Side-chain edits in a minibinder for a Plasmodiophoridae UBC core domain protein

Target, a UBC core domain-containing protein from Plasmodiophoridae (possibly just one domain of it): MTDNYVVPRNFKLLEELESGEKGISSGKHAGWVSYGVDGDDILLTNWNATIILGERIYSLKVVAGPNYPMKPPEVRFVTKIALPQYVDAKGMVTSQLPAIARWKPSMGIADVLCSLREAMAGTSRIPQPPPDATF

Starting binder, 66 residues: MSEWEKAYKKFVKKLKKLLKKGKLSKKQFKEAKKAGYDKMLEYKKQGPRGFRYLKLYLANTLMYYQ

Here is the predicted structure of the unmutated complex.
């Protein structure tokens, strides 16, 4: 495999918008995540995302900064979660998350959200806030 | 004329202006024009959500060459 391909930021994000609103319909990750952009943000900077884990639905905000995809997106929970290894007290996802720690420009928002979902499902006995609590 | 075709024709008109200003080559113009048309057909199959994607695609193409 001889080619290294860098897709311009905005076109990569548009492909991600198409995929994110469609969602994953089959396989291990089916129904885990969806993501999209509100309104007509031409720069595709500010995203909404949803992660489903069991009976719980988590809302997140994602920011694809001007250096995306050379740098990973910023991700924060709106729905409150207790996951201190990967989510700080303000709801920000930390660089300890595997997809962020080993970020490559070929990765996307889906890789980060699915990495988060796996971390969330790596269940411990940490008591969780009420499902309607927010940060 | 459908809203899809109106958006595409407006895009081509703007792309022609960029070509005249030397912001893209004749080869790039032909490729961008064809790609925009192909995306219009592709997004049309996705219903109203597709029109939003078309507008974003066309706007980003113009921004890329500005």
């Amino acid at each position: 495999m001889t080619d290294n391909y860098v897709v311009p930021r905005n076109f990569k994000l548009l492909e991600e918008l198409e995929s994110g609103e469609k969602g994953i319909s089959s396989g291990k990750h089916a129904g885990w995540v969806s993501y999209g952009v509100d309104g007509d943000d031409i720069l595709l900077t500010n995203w909404n995302a949803t992660i489903i884990l069991g009976e719980r639905i988590y809302s997140l905000k994602v920011v694809a900064g001007p250096n995306y995809p050379m740098k990973p997106p910023e991700v924060r929970f709106v729905t409150k979660i207790a996951l201190p290894q990967y989510v700080d007290a303000k709801g920000m996802v930390t660089s300890q998350l595997p997809a962020i720690a080993r970020w490559k420009p070929s990765m996307g928002i889906a890789d980060v959200l699915c990495s988060l979902r796996e971390a969330m499902a790596g269940t411990s006995r940490i008591p969780q806030p009420p499902p309607d609590a927010t940060f | 004329m459908s809203e899809w075709e109106k958006a595409y024709k407006k895009f081509v008109k703007k792309l022609k202006k960029l070509l005249k200003k030397g912001k893209l080559s004749k080869k790039q113009f032909k490729e961008a024009k064809k790609a925009g048309y192909d995306k219009m057909l592709e997004y049309k199959k996705q219903g109203p959500r597709g029109f939003r994607y078309l507008k974003l695609y066309l706007a980003n193409t113009l921004m890329y060459y500005q």

The target site combined helical residues (Asn10, Phe11, Leu14, Leu17, Glu18, Glu21, Lys22) with loop residues (Pro8 and Val37 through Leu44), placing hydrophobic side chains beside acidic ones. The binder faced it mainly with helix 3, while helix 2 brought Glu42 and Tyr43 near target Glu18. Every structure and binding outcome here came from a prediction of the interface, and none was measured. Each mutant was built on the incumbent, the best design so far, and compared with it. All edits were in the binder.

1. The predicted effect of Arg52Tyr and Leu56Phe on binding was a large reduction. Binder Arg52 had formed a salt bridge with target Glu21 and hydrogen bonds to the backbone of Val37 and Gly39, while binder Leu56 had rested against target Leu14. The mutant could not be placed reliably. Lost charge or added bulk could have been responsible.

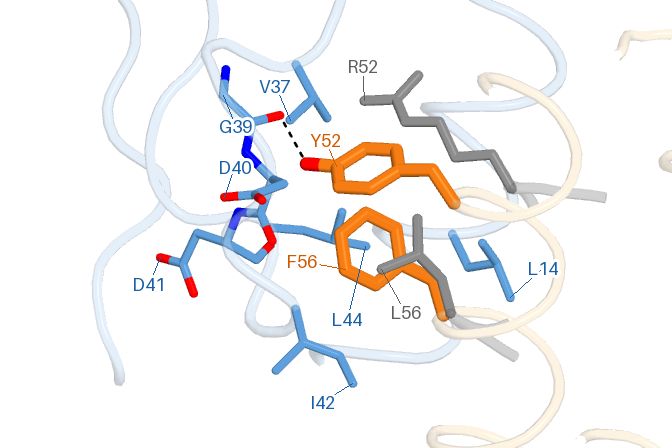
Arg52Tyr and Leu56Phe near target Leu14, Val37, Gly39 and Ile42, with old side chains gray, new ones orange and target residues blue. These views use one predicted model apiece and draw its polar contacts as dashes; some don't hold up in repeat predictions, and the text doesn't count them.

2. Here Tyr57Ile and Thr61Leu were examined. Predicted binding was greatly diminished. Binder Tyr57 had covered target Phe11 and Leu14, and binder Thr61 had only grazed Phe11. Both replacements were hydrophobic, like that surface, yet no dependable complex emerged, and the contacts did not explain why.

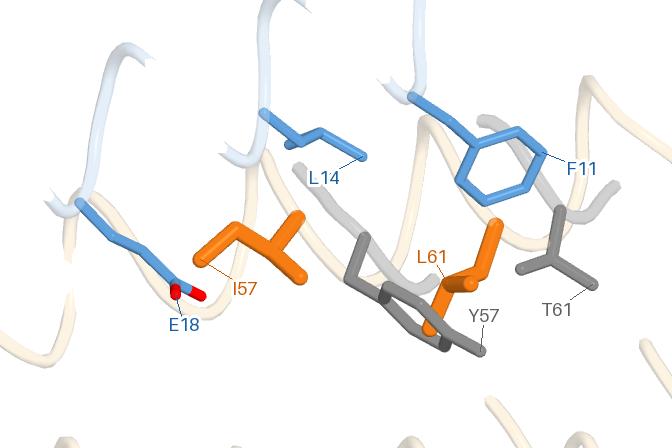
Tyr57Ile and Thr61Leu beside target Phe11, Leu14 and Glu18.

3. For Leu56Ile with Tyr57Leu, predicted affinity improved over the incumbent. Binder Ile56 kept target Leu14 and added Leu44, while binder Leu57 preserved the tyrosine's contacts with Phe11 and Leu14. Position 57 thus did not need a ring, and the wider hydrophobic contact at 56 may have helped. Both edits were carried forward.

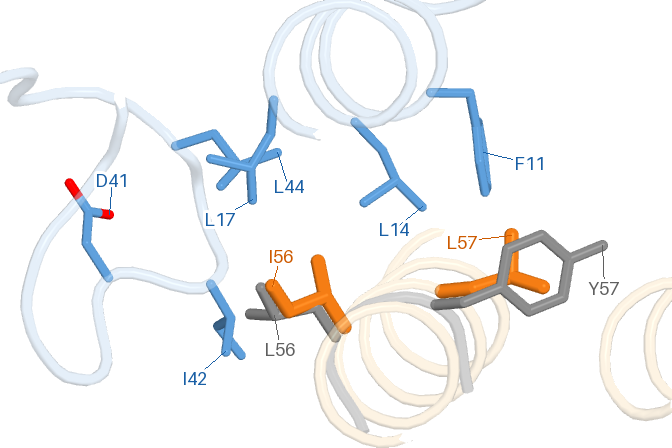
Leu56Ile and Tyr57Leu with target Phe11, Leu14 and Leu44.

4. With Ile56Met and Asn60Ile in place, the binder was predicted to outbind the incumbent. Binder Met56 retained target Leu14 and exchanged Leu44 for Leu17 and Asp40. Binder Ile60 gave up the asparagine's hydrogen bonds to target Asn10 and the Ile42 backbone, but stayed against Asn10 and Phe11 and reached Leu14, which binder Tyr53 no longer touched. Nonpolar coverage apparently outweighed the lost hydrogen bonds, and both edits were kept.

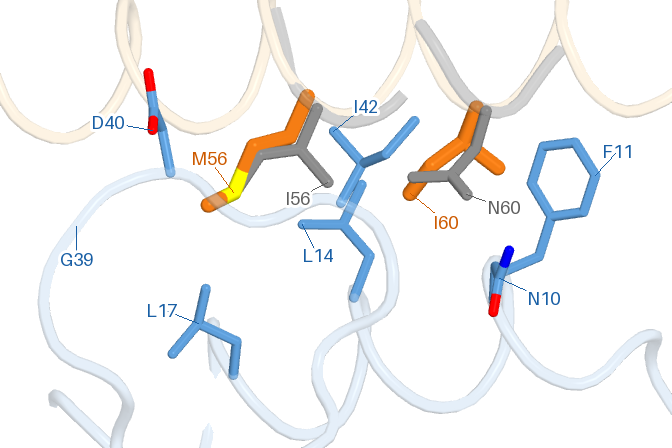
Ile56Met and Asn60Ile among target Asn10, Phe11, Leu14, Leu17 and Asp40.

5. The computed binding verdict on Arg49Asp with Arg52Tyr was much worse. Binder Arg49 had only brushed target Glu21 and Lys22, whereas binder Arg52 had bridged Glu21 and the loop backbone. No trustworthy pose resulted. Removing two positive charges and adding a negative one probably suited this acidic region poorly.

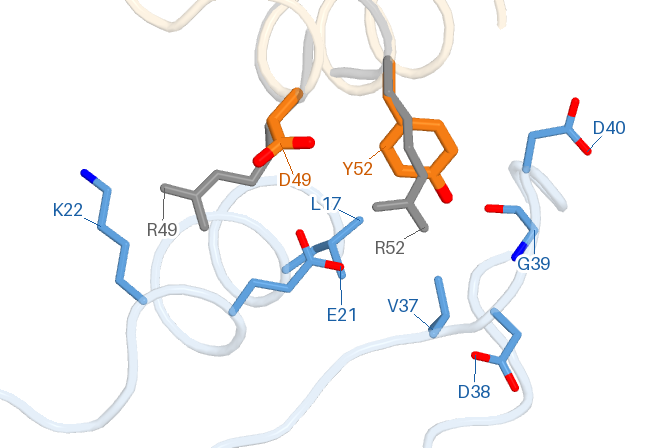
Arg49Asp and Arg52Tyr laid onto the earlier design's pose, near target Glu21, Lys22, Val37 and Gly39.

6. The effect of Arg49Tyr and Tyr53Lys was a steep fall in predicted binding. Binder Arg49 had been peripheral, but binder Tyr53 had lain across target Leu17, Glu18 and Glu21, hydrogen-bonding to the last. The mutant's placement was uncertain. Lysine offered a complementary charge but perhaps could not replace the ring's broad surface.

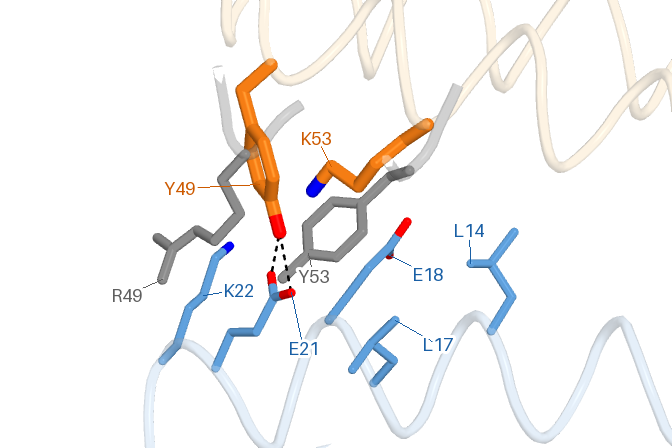
Arg49Tyr and Tyr53Lys beside target Leu17, Glu18, Glu21 and Lys22.

7. Arg52Leu and Ala59Val were examined next, and modelled binding was sharply diminished. No reliable arrangement was found. Leucine could not reproduce binder Arg52's salt bridge or backbone hydrogen bonds. Valine also added branching where binder Ala59 already met target Ile42.

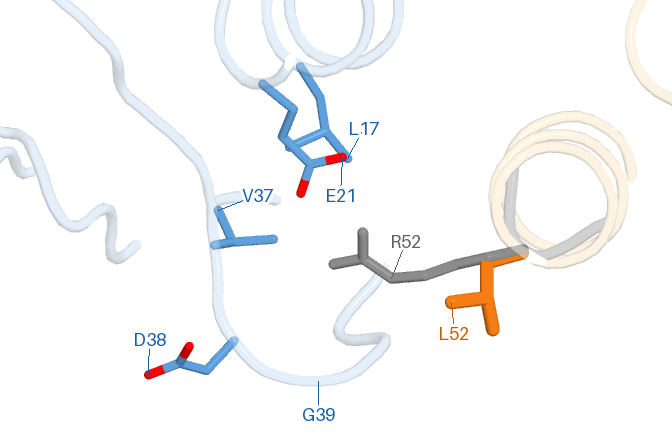
Arg52Leu laid onto the earlier design's pose, near target Glu21, Val37 and Gly39.

8. For Ala59Leu with Ile60Val, predicted affinity declined far below the incumbent's. Binder Ala59 had touched target Ile42, and binder Ile60 had spanned Asn10, Phe11 and Leu14. The mutant gave no credible pose. Crowding at 59 or shorter reach at 60 could have accounted for that.

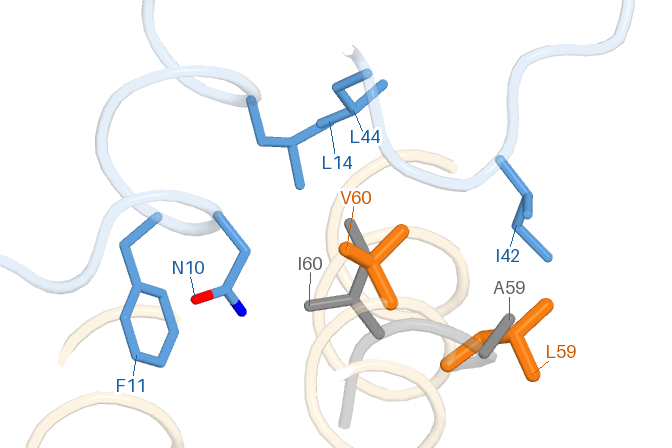
Ala59Leu and Ile60Val with target Asn10, Phe11, Leu14 and Ile42.

9. With Tyr53Glu and Met56Tyr in place, the binder was predicted to underperform the incumbent badly. Its position on the target was unresolved. Glutamate put a negative charge where binder Tyr53 had met target Glu18 and Glu21, inviting repulsion. Tyrosine may also have been too rigid for the space binder Met56 had filled beside target Leu14, Leu17 and Asp40.

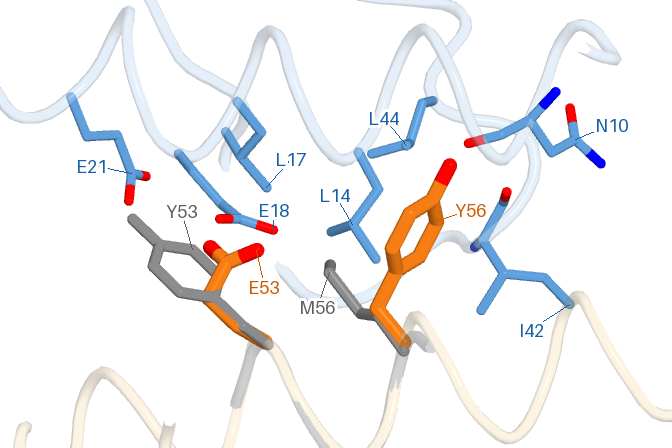
Tyr53Glu and Met56Tyr laid onto the earlier design's pose, near target Leu14, Leu17, Glu18 and Glu21.

10. The verdict on Met56Leu with Ile60Phe was that predicted binding worsened. Binder Leu56 held target Leu14 and traded Leu17 and Asp40 for Ile42. Binder Phe60 added target Leu44 to the isoleucine's contacts, and binder Tyr53 regained Leu14. However, binder Arg52 lost its hydrogen bond to the target's Gly39 backbone, and binder Ala59 and Met63 both left Ile42. The larger ring may have pushed the helix away from the loop.

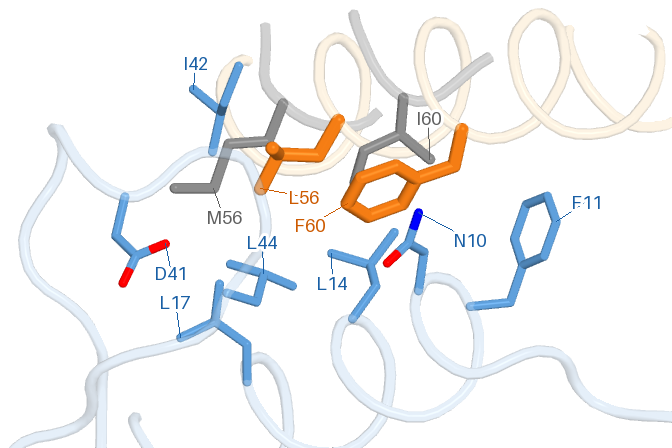
Met56Leu and Ile60Phe among target Phe11, Leu14, Ile42 and Leu44.

11. The predicted effect of Met63Ser and Tyr64Trp on binding was a large reduction. Binder Met63 had leaned on target Ile42 and Leu43, but serine made no lasting contact. Binder Trp64 met target Pro8 and Phe11, as the tyrosine had. Uncovering the hydrophobic loop residues was therefore the likelier cause.

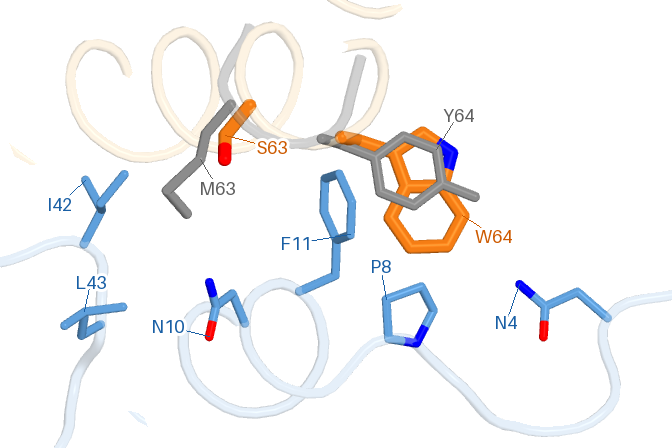
Met63Ser and Tyr64Trp beside target Pro8, Phe11, Ile42 and Leu43.

12. Here Lys55Arg and Met63Tyr were examined. Predicted binding was enhanced. Binder Lys55 had lacked a consistent partner, whereas Arg55 formed a salt bridge with target Asp40. Binder Tyr63 maintained the methionine's contacts with target Ile42 and Leu43. The new charge pair and the broad ring could each have contributed, and both edits were carried forward.

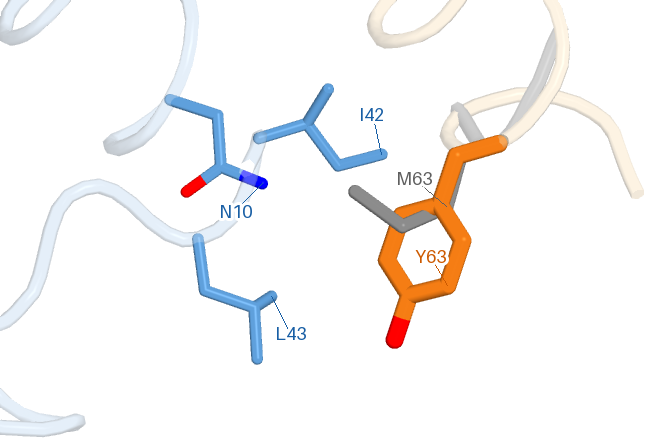
Met63Tyr with target Asn10, Ile42 and Leu43.

13. For Tyr43Phe with Arg49Gln, predicted affinity dropped steeply from the incumbent's. Binder Tyr43 had lain against target Glu18 and hydrogen-bonded to it, while binder Arg49 had only skirted Glu21 and Lys22. The mutant could not be positioned with confidence. Losing the hydroxyl was a plausible cause, as was losing a positive charge near the glutamates.

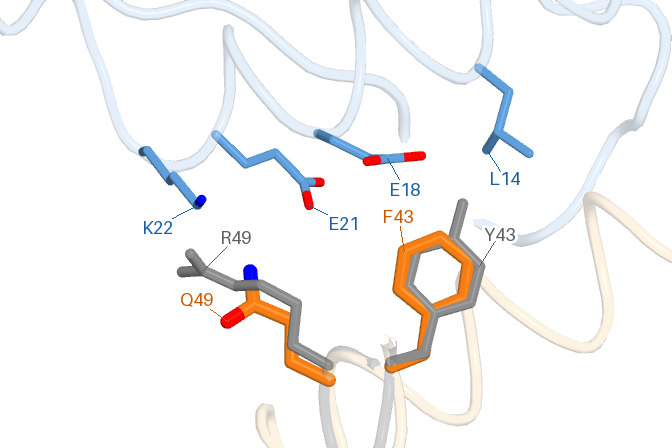
Tyr43Phe and Arg49Gln laid onto the earlier design's pose, near target Glu18, Glu21 and Lys22.

14. With Ile60Tyr and Tyr64Gln in place, the binder was predicted to fall far short of the incumbent. Binder Ile60 had nestled among target Asn10, Phe11, Leu14 and Ile42, and binder Tyr64 had covered Pro8 and Phe11. No convincing complex formed. Tyrosine may have crowded the first site, and polar glutamine probably covered the second poorly.

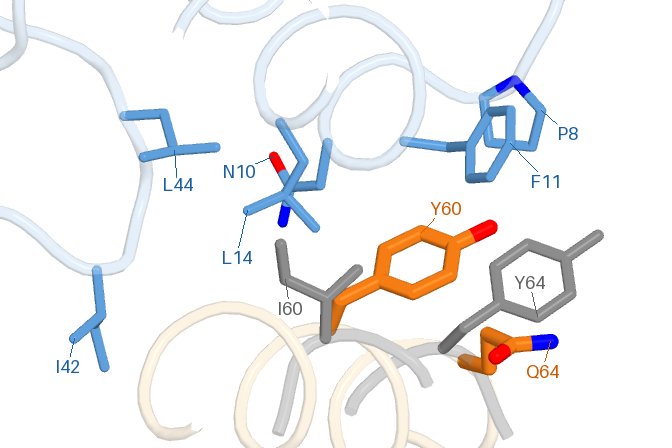
Ile60Tyr and Tyr64Gln with target Pro8, Asn10, Phe11, Leu14 and Ile42.

15. The computed binding verdict on Arg49Met with Arg52Ile was much worse. Binder Arg49 had remained marginal, but binder Arg52 by now paired with both target Glu21 and Asp40 while still bonding to the Val37 and Gly39 backbone. The mutant's pose was unreliable, plausibly because a nonpolar side chain could supply none of those interactions.

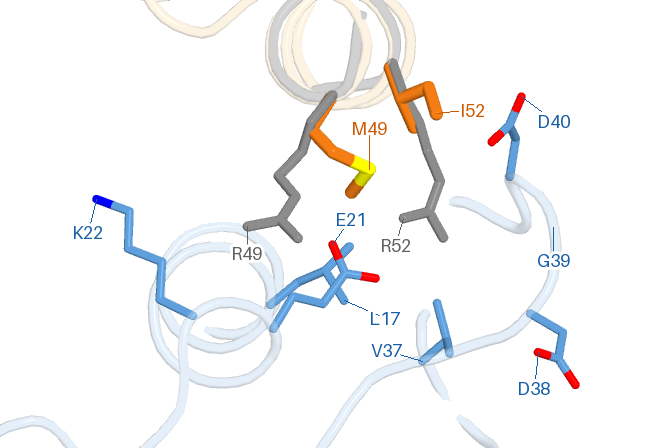
Arg49Met and Arg52Ile laid onto the earlier design's pose, near target Glu21, Val37, Gly39 and Asp40.

16. The effect of Tyr43Phe and Tyr64Gln was a severe loss of predicted binding. The edits removed the hydroxyl that bonded to target Glu18 and the ring that covered target Pro8 and Phe11, and no secure placement was found. Each had appeared in an earlier poor mutant, but neither was tested alone.

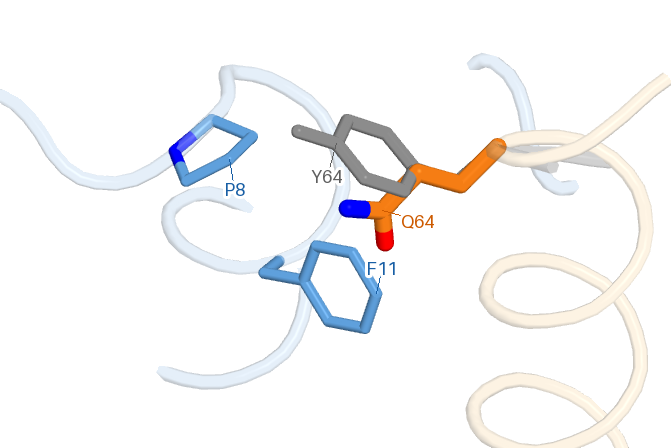
Tyr64Gln laid onto the earlier design's pose, beside target Pro8 and Phe11.

17. Arg52Asn and Thr61Ile were examined, and modelled binding was greatly diminished. The complex was again poorly defined. Asparagine could donate hydrogen bonds but lacked the charge and length with which binder Arg52 had engaged target Glu21 and Asp40. Enlarging binder Thr61, which now rested against target Phe11, may also have interfered.

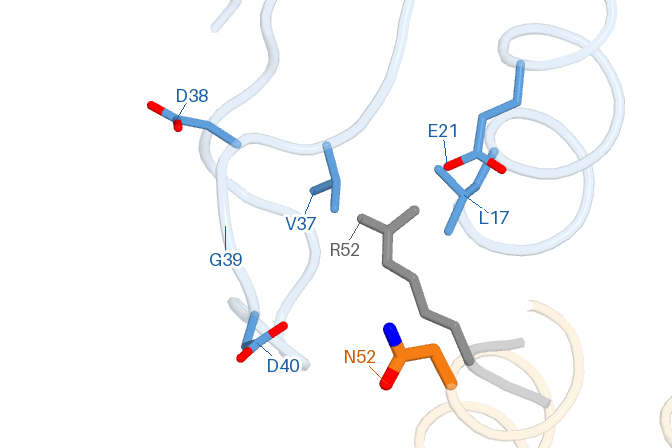
Arg52Asn near target Glu21, Val37, Gly39 and Asp40.

The best design overall was mutant 12: MSEWEKAYKKFVKKLKKLLKKGKLSKKQFKEAKKAGYDKMLEYKKQGPRGFRYLRMLLAITLYYYQ

It differed from the start by Lys55Arg, Leu56Met, Tyr57Leu, Asn60Ile and Met63Tyr. Its predicted binding was far better than the starting binder's, and its interface was modelled with confidence.

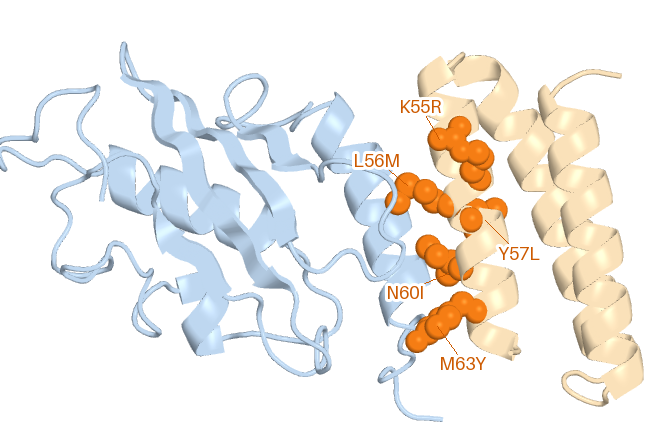
The whole final complex, with the target pale blue, the binder pale orange and side chains that differ from the start as orange spheres.

The predictions favored a hydrophobic core on binder helix 3, bordered by side chains matched to the target's acids. Over target Phe11, Leu14 and Leu17, they preferred aliphatic residues at the binder's central positions: Met56, Leu57 and Ile60. Binder Ala59 and Tyr63 covered target Ile42, with Tyr63 also reaching Leu43, and binder Tyr64 covered Pro8 and Phe11. On the acidic side, the favored design paired binder Arg52 with target Glu21, Asp40 and the loop backbone, and binder Arg55 with Asp40. Binder Tyr43 and Tyr53 supplied both surface contact and hydrogen bonds to target Glu18 and Glu21, respectively.

Because edits always came in pairs, no single substitution could be credited or blamed with certainty. With that caveat, the predictions argued against replacing Arg49, Arg52, Tyr43 or Tyr53, adding acids near the target's glutamates, placing aromatic rings at 56 or 60, enlarging 59 or 61, and putting smaller polar side chains at 63 or 64.